# Nanobody variants against a bacterial cupin domain-containing protein

The target was a bacterial cupin domain-containing protein: MRVTRIYTGDDGKTHAEEYDVPLTSQRGATELSDPVDVASVQFRRTSPDYFIDWHTAPRRQYVITLAGESEVEIGDGSVIRLHPGHILLAEDTTGQGHISRAVGVDDRISIFLPLVEQ

The starting nanobody, numbered sequentially along its chain, was: QVQLVESGGGVVQPGRSLRLSCAASGFTVGDLNMGWYRQAPGKQRELVARILTYDDDINYADSVKGRFTISRDNSKNTMYLQMNSLKPEDTAVYYCAAVEIDSDGSGKYHWGQGTQVTVSS

The predicted pose of the binder on its target:
Amino acid sequence: MRVTRIYTGDDGKTHAEEYDVPLTSQRGATELSDPVDVASVQFRRTSPDYFIDWHTAPRRQYVITLAGESEVEIGDGSVIRLHPGHILLAEDTTGQGHISRAVGVDDRISIFLPLVEQ
Amino acid sequence: QVQLVESGGGVVQPGRSLRLSCAASGFTVGDLNMGWYRQAPGKQRELVARILTYDDDINYADSVKGRFTISRDNSKNTMYLQMNSLKPEDTAVYYCAAVEIDSDGSGKYHWGQGTQVTVSS
């Protein structure tokens, strides 16, 4: 189960890494990660004209895309595609941030899950 | 409430200069990413210049690079666009904008009313 993490590097710019969620326990036919506490869940529908120039994440959060597509441009100009089933962990709360833009002509359906701040 | 008011537009001859001002209220100019945009008749609104809160990182559209300068004066809570060597193709309505990200992660632009710049002989 792949997650893309974006974060602020030492240069003040957003970088990306990808990792597989550790599934560290098993209960019958089900493999489980350690639980992650979230402060809330927000369901979002975003029009295809969405574009936000360079900005930081307001807080650490998961962004899960259910339908539609968008992309995130980061500090080195590379682009991350947010397709259905993609899991983003946005942790670039300082620095230059990233650009967000819709792709295609359909509305995007996504879920935002802010982490508990500690 | 975020509000932006542009001023300084006008009619000038090619090769002359204008300075646009964007007076901000409801936030401190250094706290939001801001920029200047322009829209010519029948065309889409385009970015002219932007300034980020991070390191005061500044970018210009290629068509204005070397001629226009964006700046901020935090003591007057105002952003500026110095436009030198104006050309007829710079004729447009100029808008200032600020990007706000709400605590729920929603991004939105705040726009001013616009100021007309006309460059004609």

All structures and outcomes here were computed by a structure prediction model, not measured, and real binding may differ.

(1) Arginine in place of Tyr109, in the binder's CDR3 loop, ranked worse than the starting design. The tyrosine had rested against target Ile52 and hydrogen-bonded to the backbone of target Asp53. The variant could not be placed reliably on the target, perhaps because a flexible, charged side chain was a poor partner for the nonpolar isoleucine.

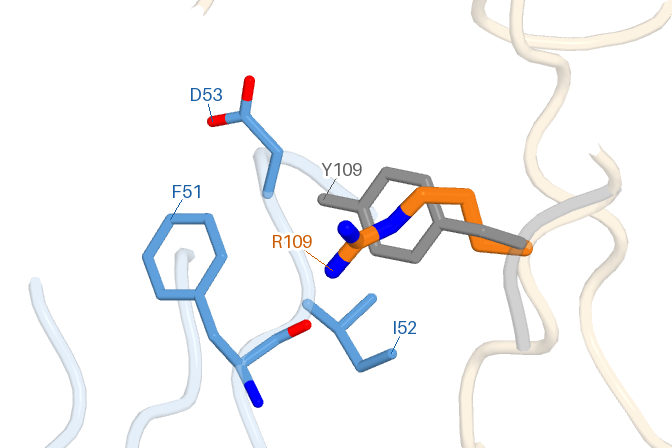
Arginine in place of Tyr109, overlaid on the earlier pose, with the old side chain gray, the new one orange and target Phe51, Ile52 and Asp53 blue. Each close-up shows one of several predicted models, with close polar atoms joined by dashes; the discussion ignores those that don't recur across predictions.

(2) Tyrosine in place of Ile101 and leucine in place of Asp104, both in CDR3, came out behind in the prediction. Ile101 had lain against target His55 and Pro58, while Asp104 had hydrogen-bonded to target Gln42 and, through its backbone, to target Arg44. No dependable complex emerged. Tyrosine may have been too bulky, and a leucine side chain cannot form hydrogen bonds, but the two effects were not separated.

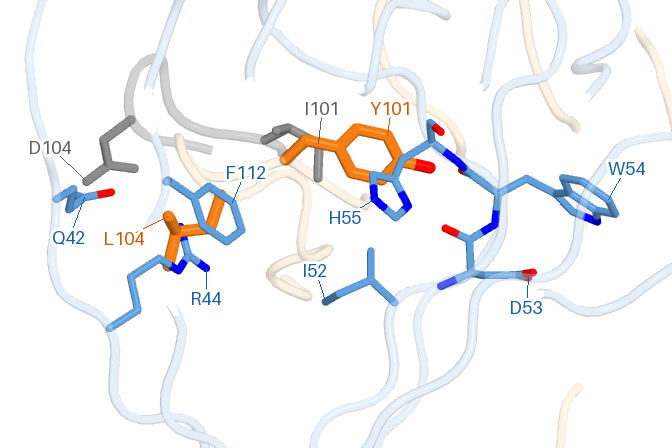
Tyrosine in place of Ile101 and leucine in place of Asp104, overlaid on the earlier pose near target Gln42, Arg44 and His55.

(3) With asparagine in place of both Arg50 in CDR2 and Asp104 in CDR3, the nanobody was expected to be a weaker binder. Arg50 had formed a salt bridge with target Asp53 and leaned on target Trp54. The variant's position on the target was uncertain. A short, neutral residue at 50 cannot keep that salt bridge, a plausible cause, although the second mutation may have contributed.

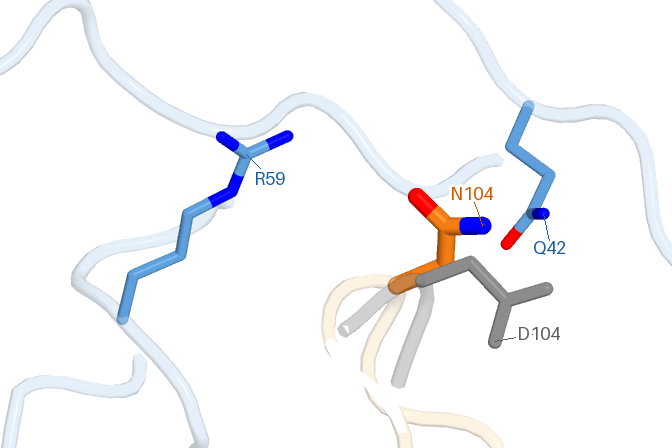
Asparagine in place of Asp104, with target Gln42 and Arg59.

(4) Lysine in place of Arg50, combined with valine in place of Gly105 in CDR3, was predicted to be deleterious. Gly105 had only grazed target Arg44, Pro58 and Phe112, and the new contacts could not be assigned with confidence. Lysine keeps the positive charge but lacks arginine's flat guanidinium group, while valine adds bulk and restricts the backbone. Either could have disturbed the fit.

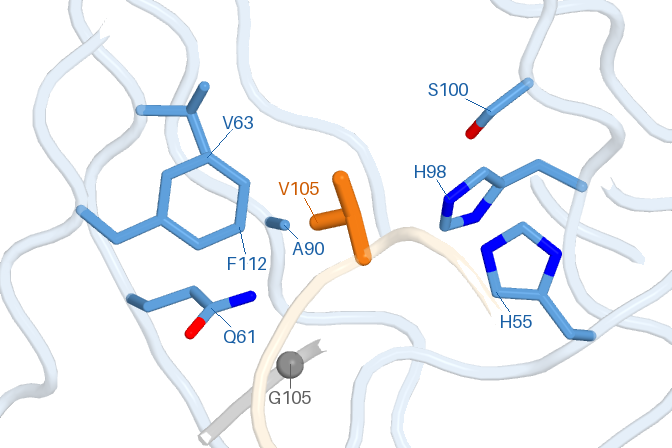
Valine in place of Gly105, overlaid on the earlier pose near target His55, Gln61, His98 and Phe112.

(5) Glutamate in place of Gly105, as a single mutation, ranked worse. The model found no convincing arrangement of the two proteins. Since the glycine had made so little contact, its value probably lay in its small size or its backbone freedom, either of which could let CDR3 settle close to the target.

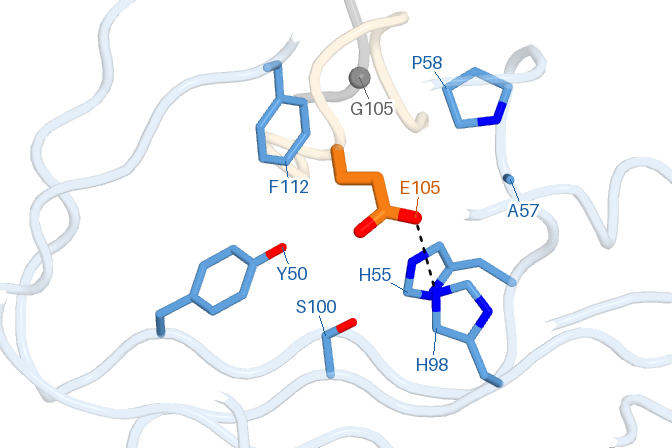
Glutamate in place of Gly105, with target His55, Pro58, His98 and Phe112.

(6) With leucine in place of Tyr54 in CDR2, the modelled interface deteriorated. The tyrosine had covered target Gly12, Gly95 and Gln96, whereas the variant had no well-defined binding mode. Glycines leave the backbone exposed, and a flat ring probably lies on such a surface better than a branched aliphatic side chain does.

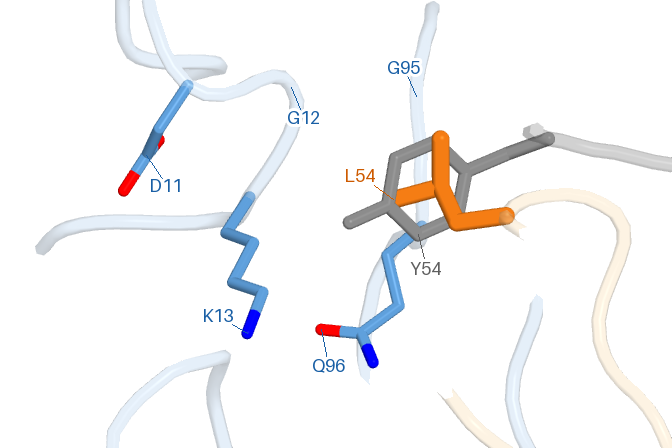
Leucine in place of Tyr54, with target Gly12, Gly95 and Gln96.

(7) Leucine in place of Gly107 in CDR3 was expected to give a weaker binder. The glycine had made only marginal contact with target Tyr50 and Ile52. Although these could be hydrophobic partners for leucine, the resulting complex was too uncertain to interpret. The loop may have needed glycine's flexibility or lacked room for a side chain.

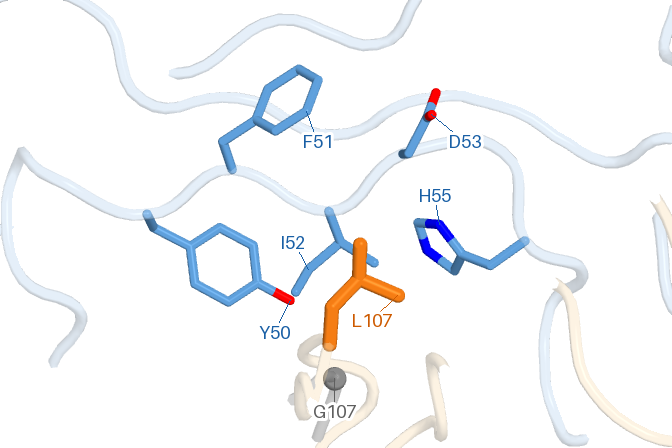
Leucine in place of Gly107, overlaid on the earlier pose near target Tyr50, Phe51 and Ile52.

(8) A variant with aspartate in place of Gly105 and arginine in place of Tyr109 came out behind in the prediction. It gave no trustworthy geometry. It removed both the compact glycine and the ring beside target Ile52, and the outcome agreed with the single mutations at these positions. The starting nanobody remained the best design so far.

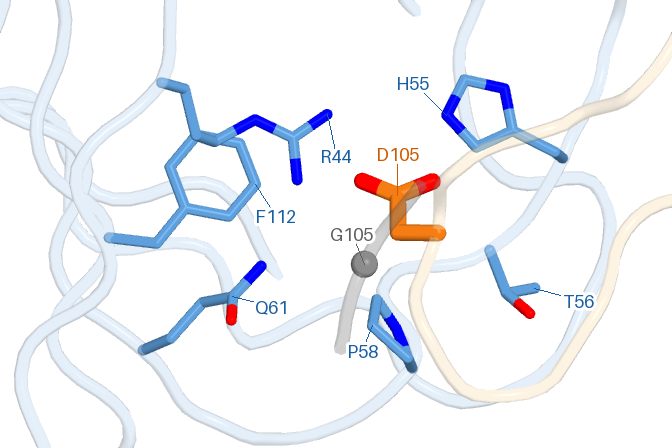
Aspartate in place of Gly105, with target Arg44, Pro58 and Phe112.

(9) Tryptophan in place of Asp102 in CDR3 was predicted to be neutral and was not kept. Both residues merely brushed target Pro58, so the large ring found little to bury itself against. Nearby, the backbone of binder Ser103 gained a hydrogen bond to target Arg59, while binder Asp104 lost its hydrogen bond to target Gln42. These shifts may have offset each other.

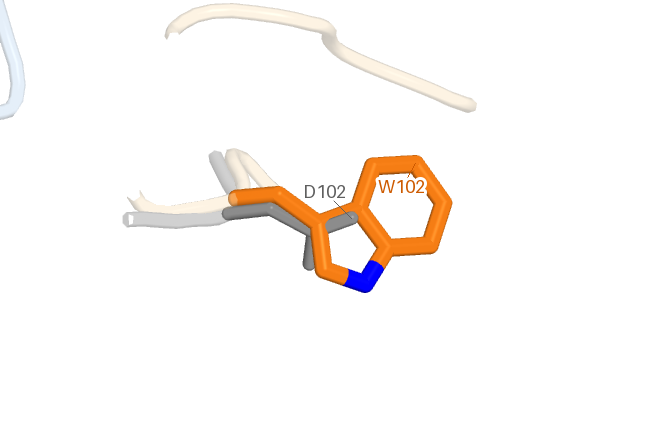
Tryptophan in place of Asp102, with no target residue close enough to be drawn.

(10) Phenylalanine in place of Tyr54, together with valine in place of Ser106 in CDR3, ranked better, and the variant became the best design so far. Phe54 kept the contacts with target Gly12, Gly95 and Gln96 and added target Lys13, suggesting that this patch suited a ring but did not need the hydroxyl. Val106 stayed at the margin, near target Arg44 as the serine had been, and now also near target Tyr50. The backbone of binder Ser103 gained a hydrogen bond to target Arg59. The improvement could not be assigned to either mutation alone.

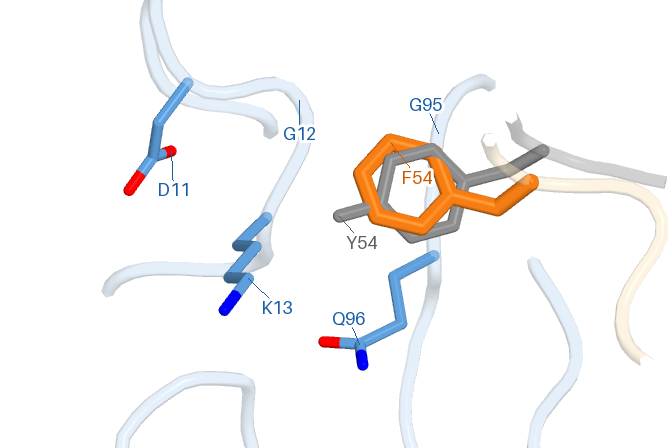
Phenylalanine in place of Tyr54, with target Gly12, Lys13, Gly95 and Gln96.

(11) With glutamine in place of Asp104 and leucine in place of Tyr109, the modelled interface improved over variant 10, and both mutations were carried forward. Asp104 had by then made a salt bridge with target Arg59 and a backbone hydrogen bond to target Arg44. Gln104 instead bonded through its backbone to target Gln42. Leu109 kept the tyrosine's contact with target Phe51, but not those with target Ile52 and the Asp53 backbone.

Elsewhere, the binder's framework Tyr37 met target Phe51 and hydrogen-bonded to target Asp53, and binder Val99 took over from binder Arg50 in packing against that aspartate. The contacts with target Lys13 and Arg59 gained in variant 10 disappeared. The pair of mutations may have let the nanobody settle more favorably around target Phe51 and Asp53, outweighing the lost bonds.

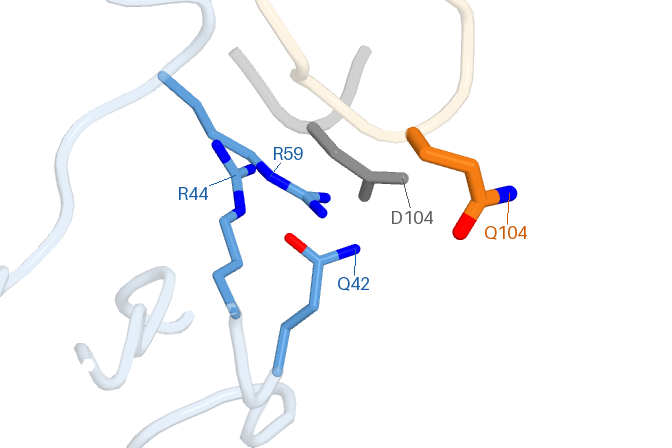
Glutamine in place of Asp104, with target Gln42, Arg44 and Arg59.

(12) Asparagine in place of Arg50 and leucine in place of Ile101 ranked far worse than variant 11. Asn50 scarcely reached target Asp53 and Trp54, and the salt bridge was gone. Leu101 retained the contact with target Pro58 but lost target His55. Binder Gln104 now bonded to target Gln42 through its side chain instead of its backbone, and binder Gly105 lost a backbone hydrogen bond to target Arg44. The missing charge pair was a likely cause, though the altered packing of CDR3 may also have mattered.

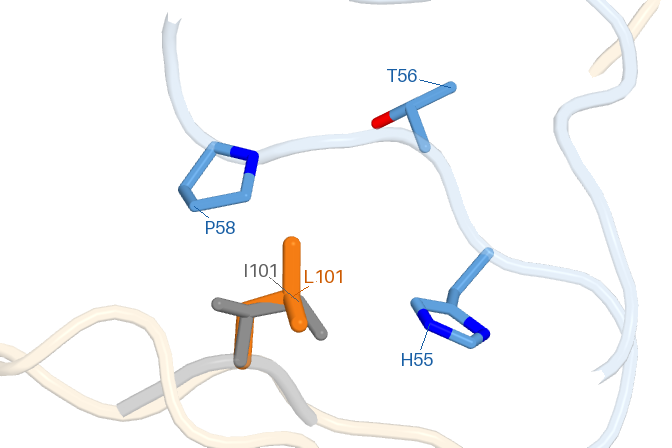
Leucine in place of Ile101, with target His55, Thr56 and Pro58.

(13) Aspartate in place of Asn33 in CDR1 was predicted to be strongly deleterious. Asn33 had hydrogen-bonded to the backbone of target Trp54, and the variant could not be positioned with any certainty. Aspartate has nearly the same shape but lacks the amide's hydrogen bond donor. The site probably required that donor, or could not tolerate a negative charge close to target Asp53.

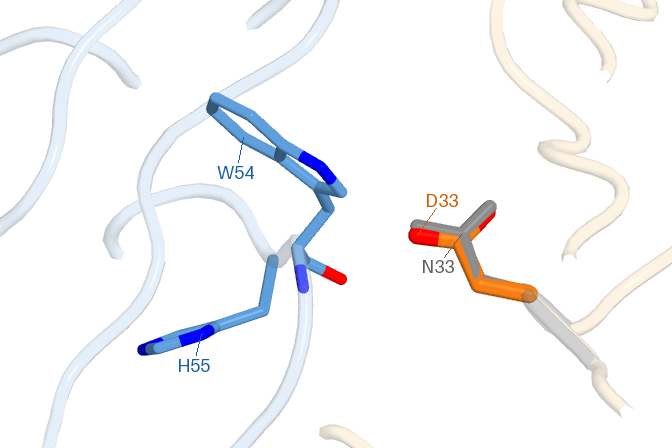
Aspartate in place of Asn33, overlaid on the earlier pose near target Trp54 and His55.

(14) Threonine in place of Phe54, with arginine in place of Lys108 in CDR3, came out far behind variant 11 in the prediction. Thr54 touched target Gly95 and hydrogen-bonded to its backbone, but gave up target Gly12 and Gln96, the latter now met by binder Leu52. Position 108 only skimmed target Ile52 with either side chain. As with leucine at 54, loss of the ring was the likelier explanation, and the new hydrogen bond apparently did not compensate.

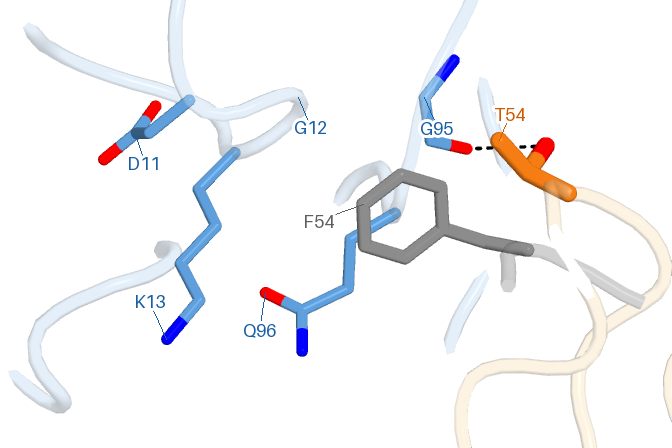
Threonine in place of Phe54, with target Gly12, Gly95 and Gln96.

(15) Glutamine in place of Leu109 was expected to give a stronger binder than variant 11, making this the best design so far. Gln109 kept the contact with target Phe51 and recovered two that tyrosine had made: packing against target Ile52 and a hydrogen bond to the backbone of target Asp53. Glutamine probably suited the site because its methylene groups can lie against nonpolar residues while its amide bonds to the backbone, all without arginine's charge.

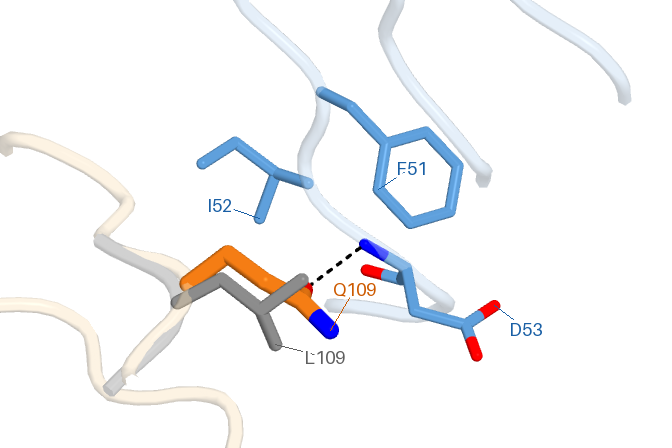
Glutamine in place of Leu109, with target Phe51, Ile52 and Asp53.

(16) Lysine in place of Arg50 and arginine in place of Lys108 ranked worse than variant 15. Lys50 still lay against target Trp54 but made no salt bridge with target Asp53, while position 108 remained barely in contact with target Ile52. Positive charge alone therefore seemed insufficient at 50, where arginine's reach and geometry may have mattered, although that mutation was not tested alone.

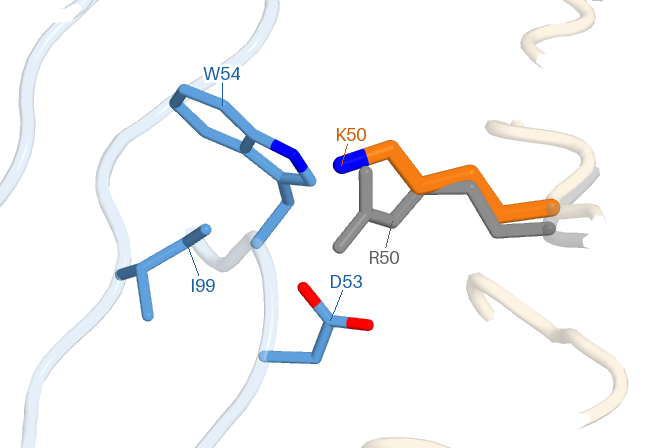
Lysine in place of Arg50, with target Asp53, Trp54 and Ile99.

Variant 15 was the best design overall. It ranked far better than the start and had a confidently predicted interface. It carried phenylalanine in place of Tyr54, valine in place of Ser106 and glutamine in place of both Asp104 and Tyr109.

Its sequence was: QVQLVESGGGVVQPGRSLRLSCAASGFTVGDLNMGWYRQAPGKQRELVARILTFDDDINYADSVKGRFTISRDNSKNTMYLQMNSLKPEDTAVYYCAAVEIDSQGVGKQHWGQGTQVTVSS

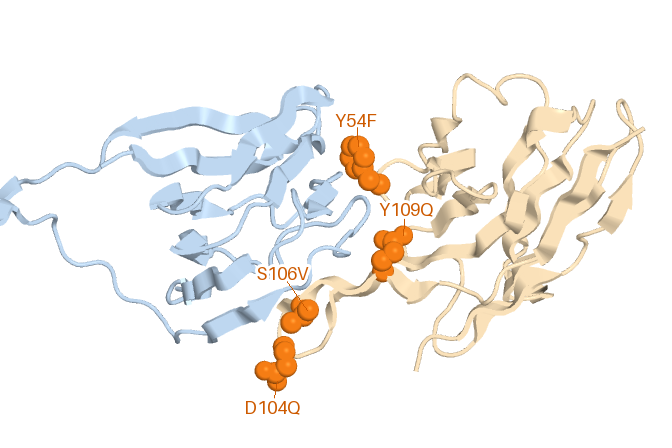
The final complex, with the target pale blue, the binder pale orange and the side chains that differ from the start as orange spheres.

The predictions favored a binder built around the target loop from Phe51 to Pro58. On the binder, this meant a neutral amide at 33 for the backbone of target Trp54, and arginine at 50 to pair with target Asp53. At 109, glutamine combined packing with a hydrogen bond to the target backbone and ranked above leucine. Binder Tyr37, Leu52, Val99 and Ile101 supplied the surrounding packing, with Tyr37 also hydrogen-bonding to target Asp53. A second patch, formed by target Gly12, Gly95 and Gln96, favored an aromatic ring at binder position 54. Binder Gln104 and Gly105 held the target's strand residues Gln42 and Arg44 through backbone hydrogen bonds.

The predictions disfavored aspartate at binder position 33, arginine at 109, non-aromatic residues at 54 and the larger residues tried in place of Gly105 and Gly107. Replacing binder Arg50 or Ile101 also appeared best avoided, although that evidence came only from paired mutations.